# Designing an antibody Fv against a bacterial MmcQ/YjbR family DNA-binding protein

Target (residues unprefixed): MTLLQDVLDHARRLPGVREDFPFDFETLTLKVGGKIFLLTSLRADPVRLNLKCDPERALELRARYPDHVLPGYHMNKRHWNTLVLDGTLPRALVEELIDHSYARVLAGLPRRVRAALARGVEEGEAE

Starting Fv (heavy chain H:, light chain L:, each numbered sequentially): VH: EVQLVQSGAEVKKPGSSVKVSCKASGGSFSKHPISWVRQAPGQGLEWMGGIMPLFDFINYAQKFQGRVTITADESTSTAYMELSSLRSEDTAVYYCARQDYFFDPELASWGQGTLVTVSS VL: NFMLTQPHSVSESPGKTVTISCTRSSGSFRGNDFYWYQQRPGSAPTTVIYRNNKRPSGVPDRFSGSIDSSSNSASLTISGLKTEDEADYYCQSADDVTSPVVFGGGTKLTVL

Predicted starting complex, target first:
């Protein structure tokens, strides 16, 4: 639970993140601009995390960490990985891959949606 | 509970195709993975593939790649499995089955099965 | 790519205990759970054990499951055998790389 809590705390600090349980009560999703960038089970042990990734980087990560970076479970395997978080992957890498997933999803949002998220972040920071 | 009701038994000639339907009741159709599993007479269970309707993501077992097509119609809450170039060894009961949880591979609900007989 | 190996058949007398094994042929253990299904003739399979050792509502407590990480295996144990337990039993797990659903070959349980 501590590892999952820390991972989620990192992801929740990203601008405009919303939580949802669209599939079932055990599957948490984090969205930006209405699009999912992170899926995880609140029950699974070890923790599993679905994250979007550049296709070439995804293949490189899977080759380097064949037991811990896997093709995305129930997701497009070209663009999604499943991370197995048993303490083996460096924390900094996991956080970087969360940021990467967020950035990939954000870049694919309509321009007006990105602008609205930027205005919300500026207002929250001023407070 | 979810109920999965499959189309009726079929008798097919070698070289033809069959399309089996699986209608889900109980809501949330698009949010649950649906698998297709077959069982030849006296044999074990064999996973053929599955679909995650919300993402329109389809995964096929390597053995069936190129012969099987799995689809879903969200408006009717129905999944389909089509198997082409039928051979006598494709004679089997074909099941659809549903996961209740995204990350849990348990096939928690099963259809009643559809017997497909391939005979010359 | 891995396989799940089960004995083809087991038999035992009413009131006794059987254990059905399910051994993963190779590959790294990634914490994937094991699931067990009972199938009676002419019927679809039904879950008797999920998430290694849990029973669905309605499954008698004489059914139990366990895992052994050192041997990369799972076991289904049925105590107090009844004639109604005579069925085929399948284990299931996942291959995270190639197939989200992998079945064992099945075990025919005969209660003599």
């Amino acid at each position: 639970m501590t590892l999952l809590q820390d991972v989620l705390d990192h992801a929740r600090r990203l601008p405009g993140v919303r939580e949802d349980f669209p599939f079932d009560f055990e599957t948490l999703t984090l969205k930006v601009g209405g699009k999912i960038f992170l899926l995880t089970s609140l029950r699974a042990d070890p923790v599993r995390l679905n994250l979007k990734c550049d296709p070439e980087r995804a293949l490189e990560l899977r080759a380097r960490y064949p037991d811990h970076v896997l093709p995305g479970y129930h997701m497009n395997k070209r663009h999604w990985n499943t991370l197995v978080l048993d303490g083996t992957l460096p924390r900094a890498l996991v956080e970087e891959l969360i940021d990467h997933s967020y950035a990939r999803v954000l870049a694919g949002l309509p321009r007006r949606v990105r602008a609205a998220l930027a205005r919300g972040v500026e207002e929250g920071e001023a407070e | 509970e979810v109920q999965l009701v499959q189309s009726g038994a079929e008798v097919k000639k070698p070289g033809s195709s069959v399309k089996v339907s699986c209608k889900a009741s109980g809501g949330s159709f698009s949010k649950h993975p649906i698998s297709w599993v077959r069982q030849a007479p006296g044999q074990g269970l064999e996973w053929m593939g599955g679909i995650m309707p919300l993402f329109d993501f389809i995964n096929y077992a390597q053995k069936f790649q190129g012969r099987v097509t799995i689809t879903a119609d969200e408006s009717t809450s129905t999944a389909y499995m089509e198997l082409s170039s039928l051979r006598s060894e494709d004679t089997a009961v074909y099941y659809c089955a549903r996961q209740d949880y995204f990350f849990d591979p348990e096939l928690a609900s099963w259809g009643q099965g559809t017997l497909v007989t391939v005979s010359s | 790519n891995f396989m799940l190996t089960q004995p083809h058949s087991v038999s035992e007398s009413p009131g006794k205990t059987v254990t059905i094994s399910c051994t993963r042929s190779s590959g790294s253990f990634r914490g994937n759970d094991f699931y067990w299904y009972q199938q009676r003739p002419g019927s679809a399979p039904t879950t008797v054990i999920y998430r290694n050792n849990k029973r669905p509502s309605g499954v008698p407590d004489r059914f139990s499951g366990s895992i052994d990480s050192s041997s990369n295996s799972a076991s289904l144990t049925i105590s107090g055998l009844k004639t109604e337990d005579e069925a085929d039993y399948y284990c299931q797990s996942a291959d995270d790389v190639t197939s989200p659903v992998v079945f064992g070959g099945g075990t025919k349980l005969t209660v003599l």

All structures and outcomes here are computed predictions, untested by experiment.

## Around the target's F23 and H74

Design 1. H:K31 touches P22 and F23 and hydrogen-bonds to the P22 backbone, H:P33 rests on H74, and L:D96 salt-bridges R48 and touches L70. What do H:K31→N, H:P33→A and L:D96→E do together?

Prediction: The design ranks better and becomes the baseline. H:N31 and L:E96 preserve the hydrogen bond and salt bridge, H:A33 only grazes H74, and the H:F102 backbone gains a hydrogen bond to H74. Alanine may give that histidine room to settle, though no mutation is isolated.

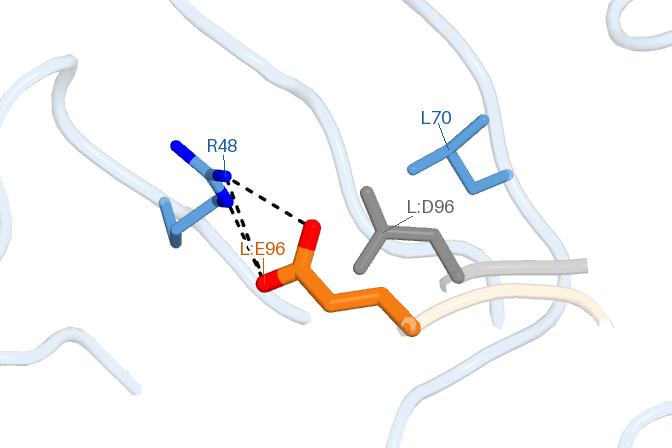
L:D96→E beside R48 and L70, with the old side chain gray, the new one orange and target residues blue. These views use one predicted model apiece and draw its polar contacts as dashes; the description keeps to bonds found in a majority of the models.

Design 2. H:A33 grazes H74, while H:F55 lies against F23, L39 and M75. How do H:A33→V and H:F55→R fare?

Prediction: Computed binding goes down, so the baseline stands. Valine contacts H74, but arginine retains only F23. A charged side chain probably suits this hydrophobic patch poorly.

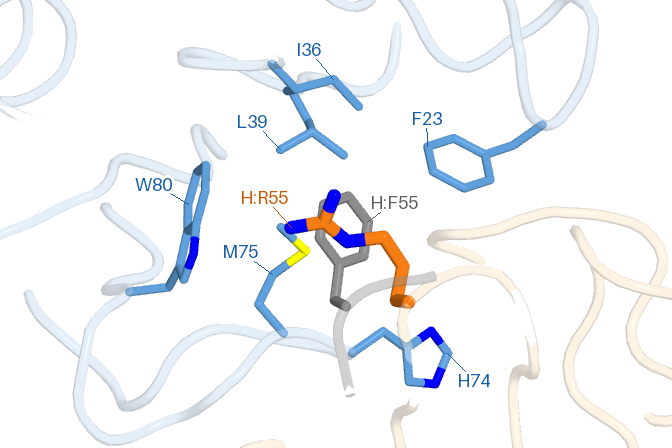
H:F55→R among F23, I36, L39 and M75.

Design 3. H:F103 nestles among T27, L39, T40, S41, N50 and Y73, and L:E96 pairs with R48. What follows from H:F103→E and L:E96→D?

Prediction: The pair ranks far worse, and the antibody cannot be placed reliably. Since L:D96 paired with R48 in the starting design, burying a charge in place of the ring is the likelier cause.

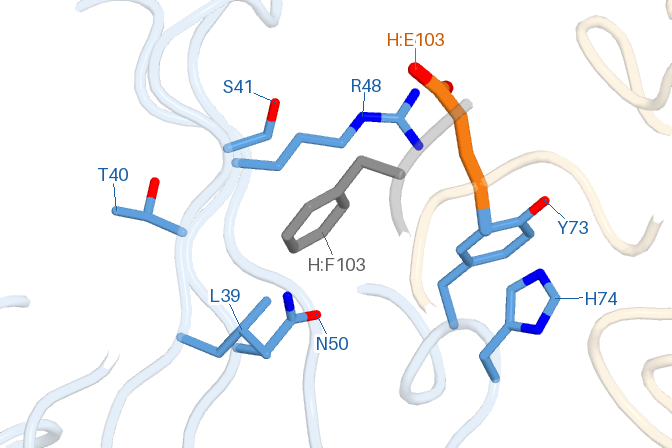
H:F103→E beside L39, S41, N50 and Y73.

Design 4. H:N31 bonds to the P22 backbone and touches F23; H:P105 brushes Y73. What about H:N31→Q with H:P105→M?

Prediction: This design comes out behind. Methionine leans on Y73, while glutamine touches P22 and F23 without the hydrogen bond. Losing that bond or proline's rigidity could be responsible.

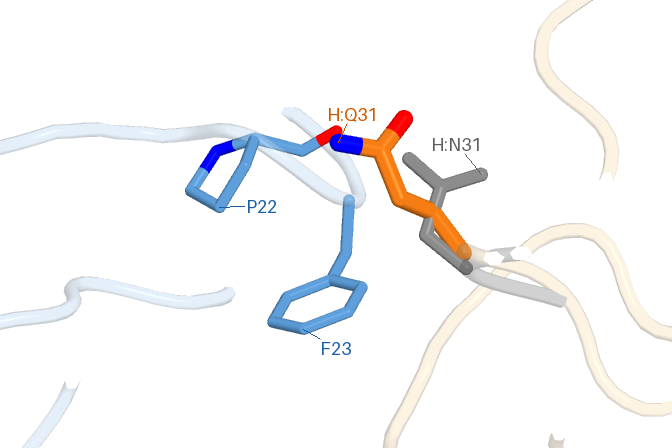
H:N31→Q next to P22 and F23.

## CDR-H3 and its neighbouring loops

Design 5. H:Y101 lies against D24 and E26. What does H:Y101→R do?

Prediction: Computed binding goes up, making this the baseline. Arginine touches D24, and H:F55 gains a backbone-to-backbone hydrogen bond with N76. Positive charge plausibly suits this acidic loop, although no salt bridge appears in this model.

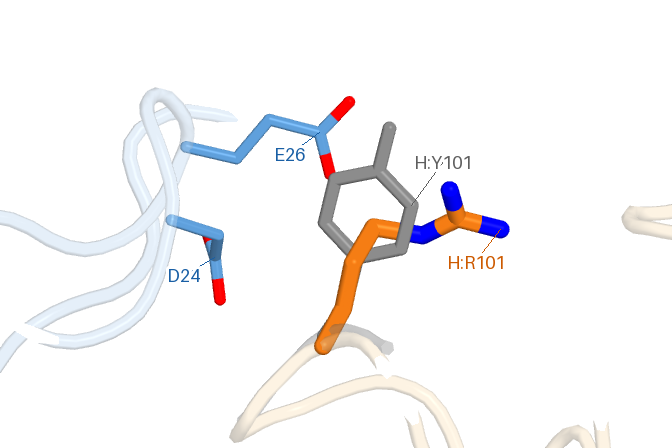
H:Y101→R beside D24 and E26.

Design 6. H:F102 contacts F23, T27, L39, H74 and M75, while H:D104 skims Y73. How do H:F102→M and H:D104→N compare with the baseline?

Prediction: They rank far worse. Methionine keeps the backbone hydrogen bonds to D24 and H74 but misses L39 and M75, and H:F103 loses T40. Asparagine still skims Y73. The pocket probably needs the ring's breadth, though the lost charge may also matter.

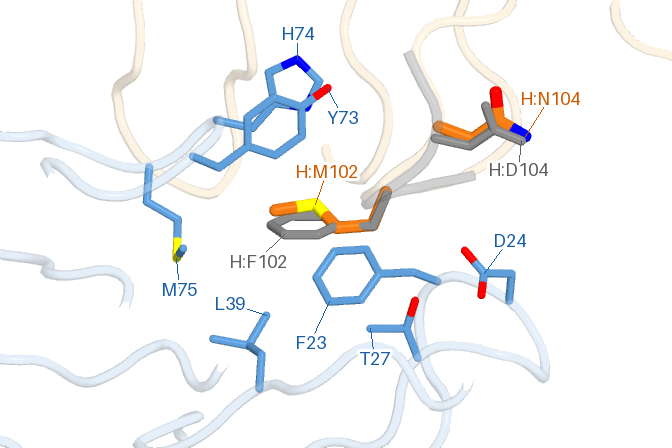
H:F102→M and H:D104→N with F23, L39, Y73, H74 and M75.

Design 7. H:A33 now rests on H74, and H:L54 on F23. What happens with H:A33→I and H:L54→G?

Prediction: The design falls behind the baseline. Isoleucine still meets H74, but glycine gives up F23, H:M52 loses H74, and H:F55 loses L39 and M75. New light-chain contacts apparently cannot offset a loosened CDR-H2.

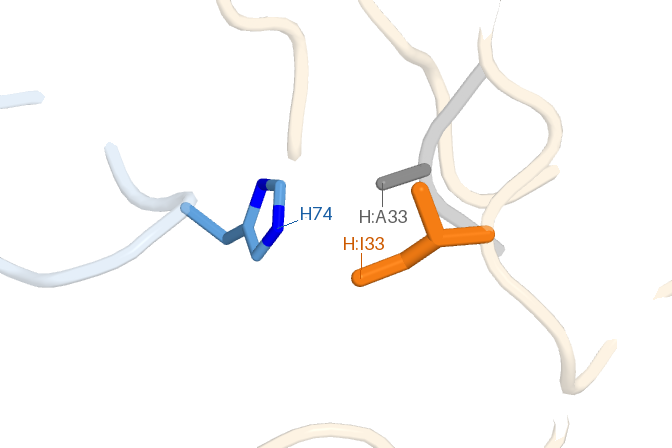
H:A33→I against H74.

Design 8. H:F103 occupies the site lined by T27, L39, T40, S41, N50 and Y73. What is the effect of H:F103→Y?

Prediction: The mutation is tolerated, ranking about the same, and is not carried forward. Tyrosine hydrogen-bonds to N50 and the L39 backbone. Those bonds may only repay the cost of stripping water from its hydroxyl.

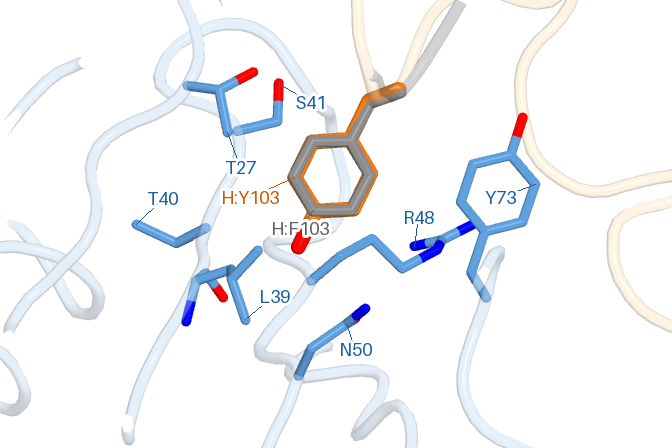
H:F103→Y among T27, L39, N50 and Y73.

## The polar rim and the aromatic centre

Design 9. H:D56 hydrogen-bonds to N76, and L:R51 salt-bridges E26 while lying against the like-charged R43. Where do H:D56→E and L:R51→G leave the design?

Prediction: Far behind the baseline. Neither new residue holds a steady contact, and both the L:D33 bridge to R43 and the H:F55 bond to N76 disappear. These losses seem to outweigh any relief from repulsion.

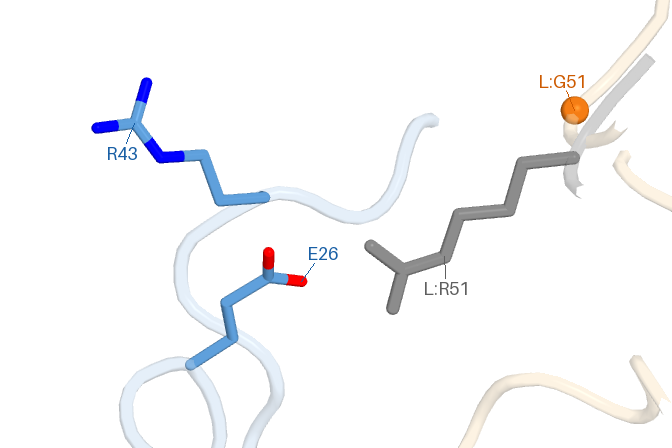
L:R51→G near E26 and R43.

Design 10. H:M52 touches F23 and H74, H:D56 bonds to N76, and H:D104 skims Y73. What comes of H:M52→Q, H:D56→L and H:D104→P?

Prediction: Computed binding drops sharply. No dependable pose emerges, so contacts cannot assign the cause. Leucine's side chain cannot hydrogen-bond, glutamine adds polarity beside F23, and proline may distort CDR-H3.

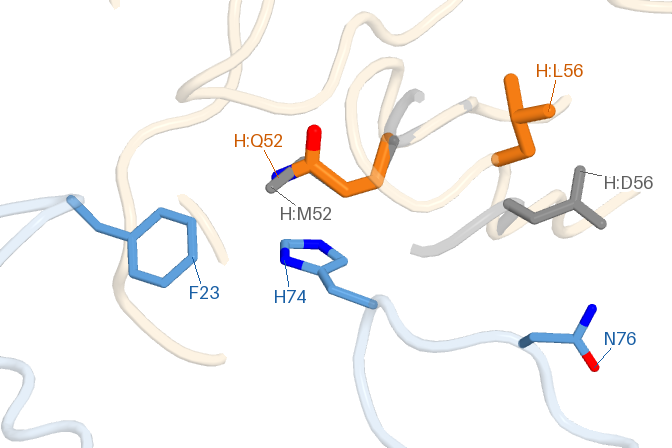
H:M52→Q and H:D56→L near F23, H74 and N76, overlaid on the earlier design's pose.

Design 11. H:F102 and H:F103 fill adjoining sites around T27 and L39, and L:D33 salt-bridges R43. How do H:F102→W, H:F103→Y and L:D33→W rank?

Prediction: Far worse than the baseline. H:W102 adds Y73 and H:Y103 makes its hydrogen bonds, but H:F55 loses F23 and L39, and L:W33 hardly reaches R43 or A44. With tyrosine tolerated alone, suspicion falls on the tryptophans, through crowding or the lost bridge.

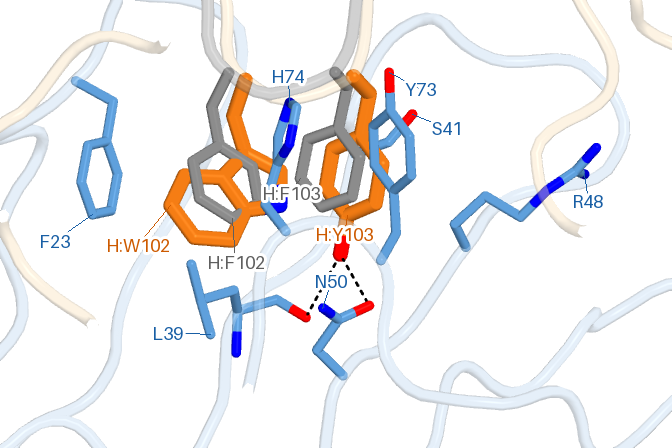
H:F102→W and H:F103→Y among F23, L39, N50, Y73 and H74.

Design 12. H:Q99 hydrogen-bonds to H74, and L:D33 pairs with R43. What do H:Q99→E and L:D33→Y bring?

Prediction: The pair is advantageous and joins the baseline. Glutamate keeps the H74 bond, while tyrosine trades the salt bridge for a hydrogen bond to the D45 backbone. H:F103 exchanges Y73 for R48, L:E96 gains L70, and H:F55 loses L39 and its N76 bond. Tyrosine's reach may help, but either mutation could supply the gain.

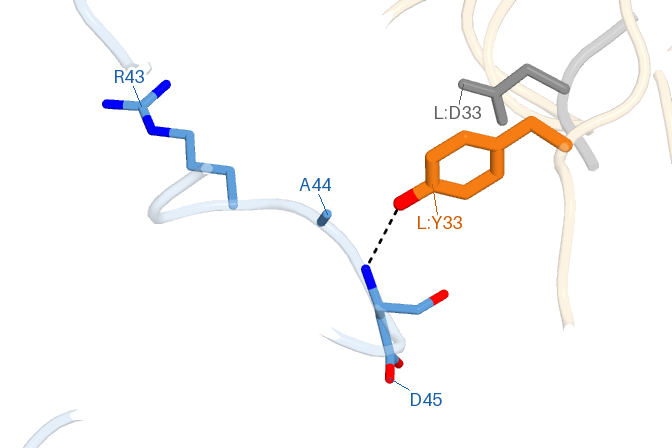
L:D33→Y beside R43, A44 and D45.

## The flanks of CDR-H3 and nearby contacts

Design 13. H:P105 makes only glancing contact with Y73. What does H:P105→I change?

Prediction: The mutation is strongly damaging. Isoleucine sits more fully against Y73, so the contacts do not explain the drop. Proline may hold the loop in shape.

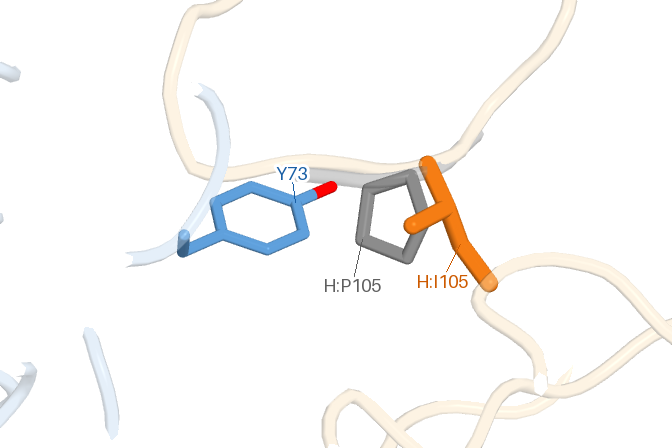
H:P105→I next to Y73.

Design 14. H:R101 touches D24 and now salt-bridges E26; L:E96 bridges R48 and touches L70 and Y73. How do H:R101→K and L:E96→Q perform?

Prediction: Computed binding goes down. Lysine still touches D24 and E26, and glutamine keeps only Y73. Both salt bridges vanish, probably costing more than a new hydrogen bond from L:N32 to R48 returns.

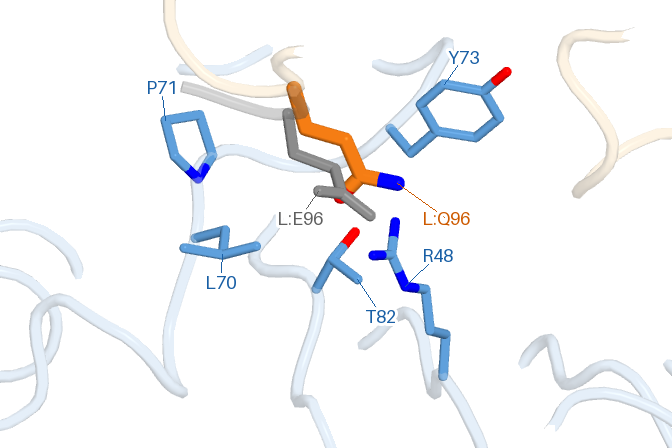
L:E96→Q near R48, L70 and Y73.

Design 15. H:A33 sits against H74. What results from H:A33→K?

Prediction: It ranks worse. Lysine also touches H74, but the hydrogen bonds from H:E99 to H74 and from L:Y33 to D45 are lost. A long cation may disturb this snug site, and the valine and isoleucine designs also fit a preference for small size.

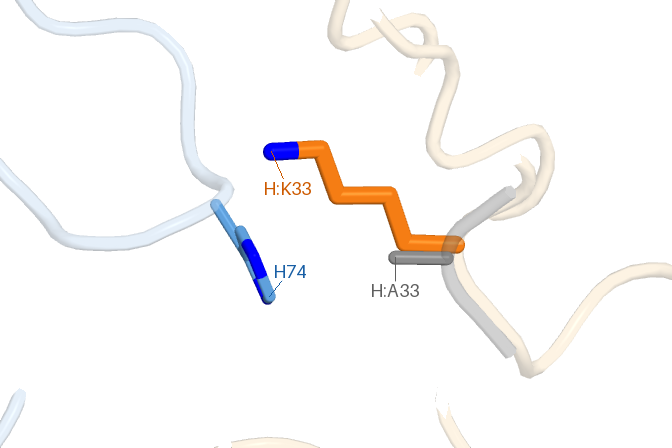
H:A33→K against H74.

Design 16. H:D100 brushes F23 and D24, and L:Y33 bonds to the D45 backbone. What about H:D100→I with L:Y33→R?

Prediction: This pair comes out behind. Isoleucine remains peripheral, and H:R101 packs less against E26. L:R33 loses the D45 bond and lies near R48, where repulsion is a likely penalty.

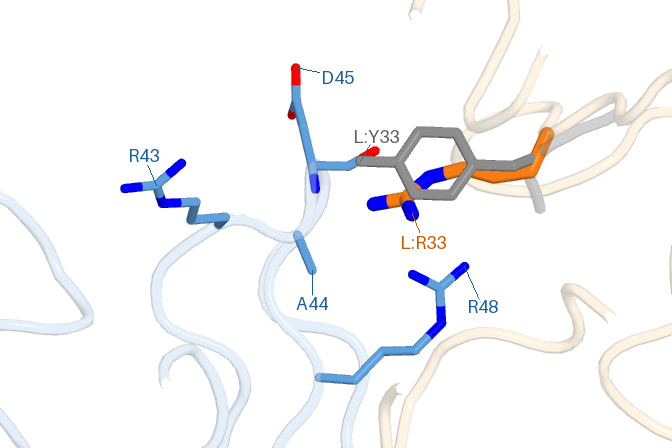
L:Y33→R near R43, D45 and R48.

Design 17. H:H32 grazes F23, H:E99 bonds to H74, and H:F103 contacts T27, L39, T40, S41, R48 and N50. What follows from H:H32→M, H:E99→Y and H:F103→M?

Prediction: The design ranks far worse, with no trustworthy placement on the target. Losing the H:F103 ring or the H74 bond is a plausible cause, but the mutations cannot be separated.

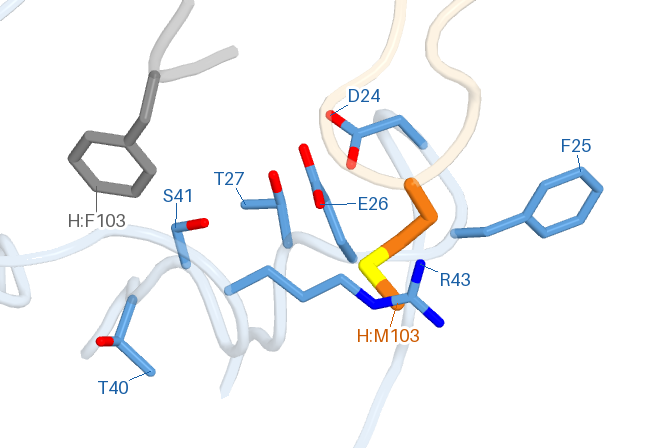
H:F103→M near T27, T40 and S41, overlaid on the earlier design's pose.

## The whole interface

Design 12 is the best overall, ranking far better than the start with a confidently predicted interface. It carries H:K31→N, H:P33→A, H:Q99→E, H:Y101→R, L:D33→Y and L:D96→E.

Final Fv: VH: EVQLVQSGAEVKKPGSSVKVSCKASGGSFSNHAISWVRQAPGQGLEWMGGIMPLFDFINYAQKFQGRVTITADESTSTAYMELSSLRSEDTAVYYCAREDRFFDPELASWGQGTLVTVSS VL: NFMLTQPHSVSESPGKTVTISCTRSSGSFRGNYFYWYQQRPGSAPTTVIYRNNKRPSGVPDRFSGSIDSSSNSASLTISGLKTEDEADYYCQSADEVTSPVVFGGGTKLTVL

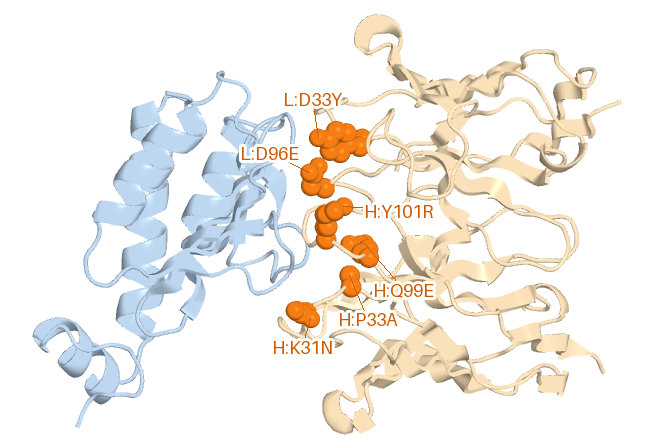
The final complex, with the target pale blue, the binder pale orange and side chains that differ from the start as orange spheres.

The predictions favor an aromatic centre: phenylalanine at H:102 against F23, L39, H74 and M75, and phenylalanine or tyrosine at H:103 over the strands bearing T40 and N50. Hydrophobic H:M52, H:L54, H:F55 and H:F57 cover the patch around F23 and M75.

Around that centre, they favor complementary charges, with H:R101 and L:R51 facing E26, L:E96 facing R48, and L:R30 facing D67. Hydrogen bonds run from H:N31 to P22, H:E99 to H74 and L:Y33 to D45. Small H:A33 and rigid H:P105 are preferred despite their modest contacts.

They disfavor charges in place of the central rings, methionine or tryptophan at H:102, bulk at H:33, glycine at contact positions and a cation near R48. Many of these preferences rest on combined mutations, so they are less certain than those tested singly.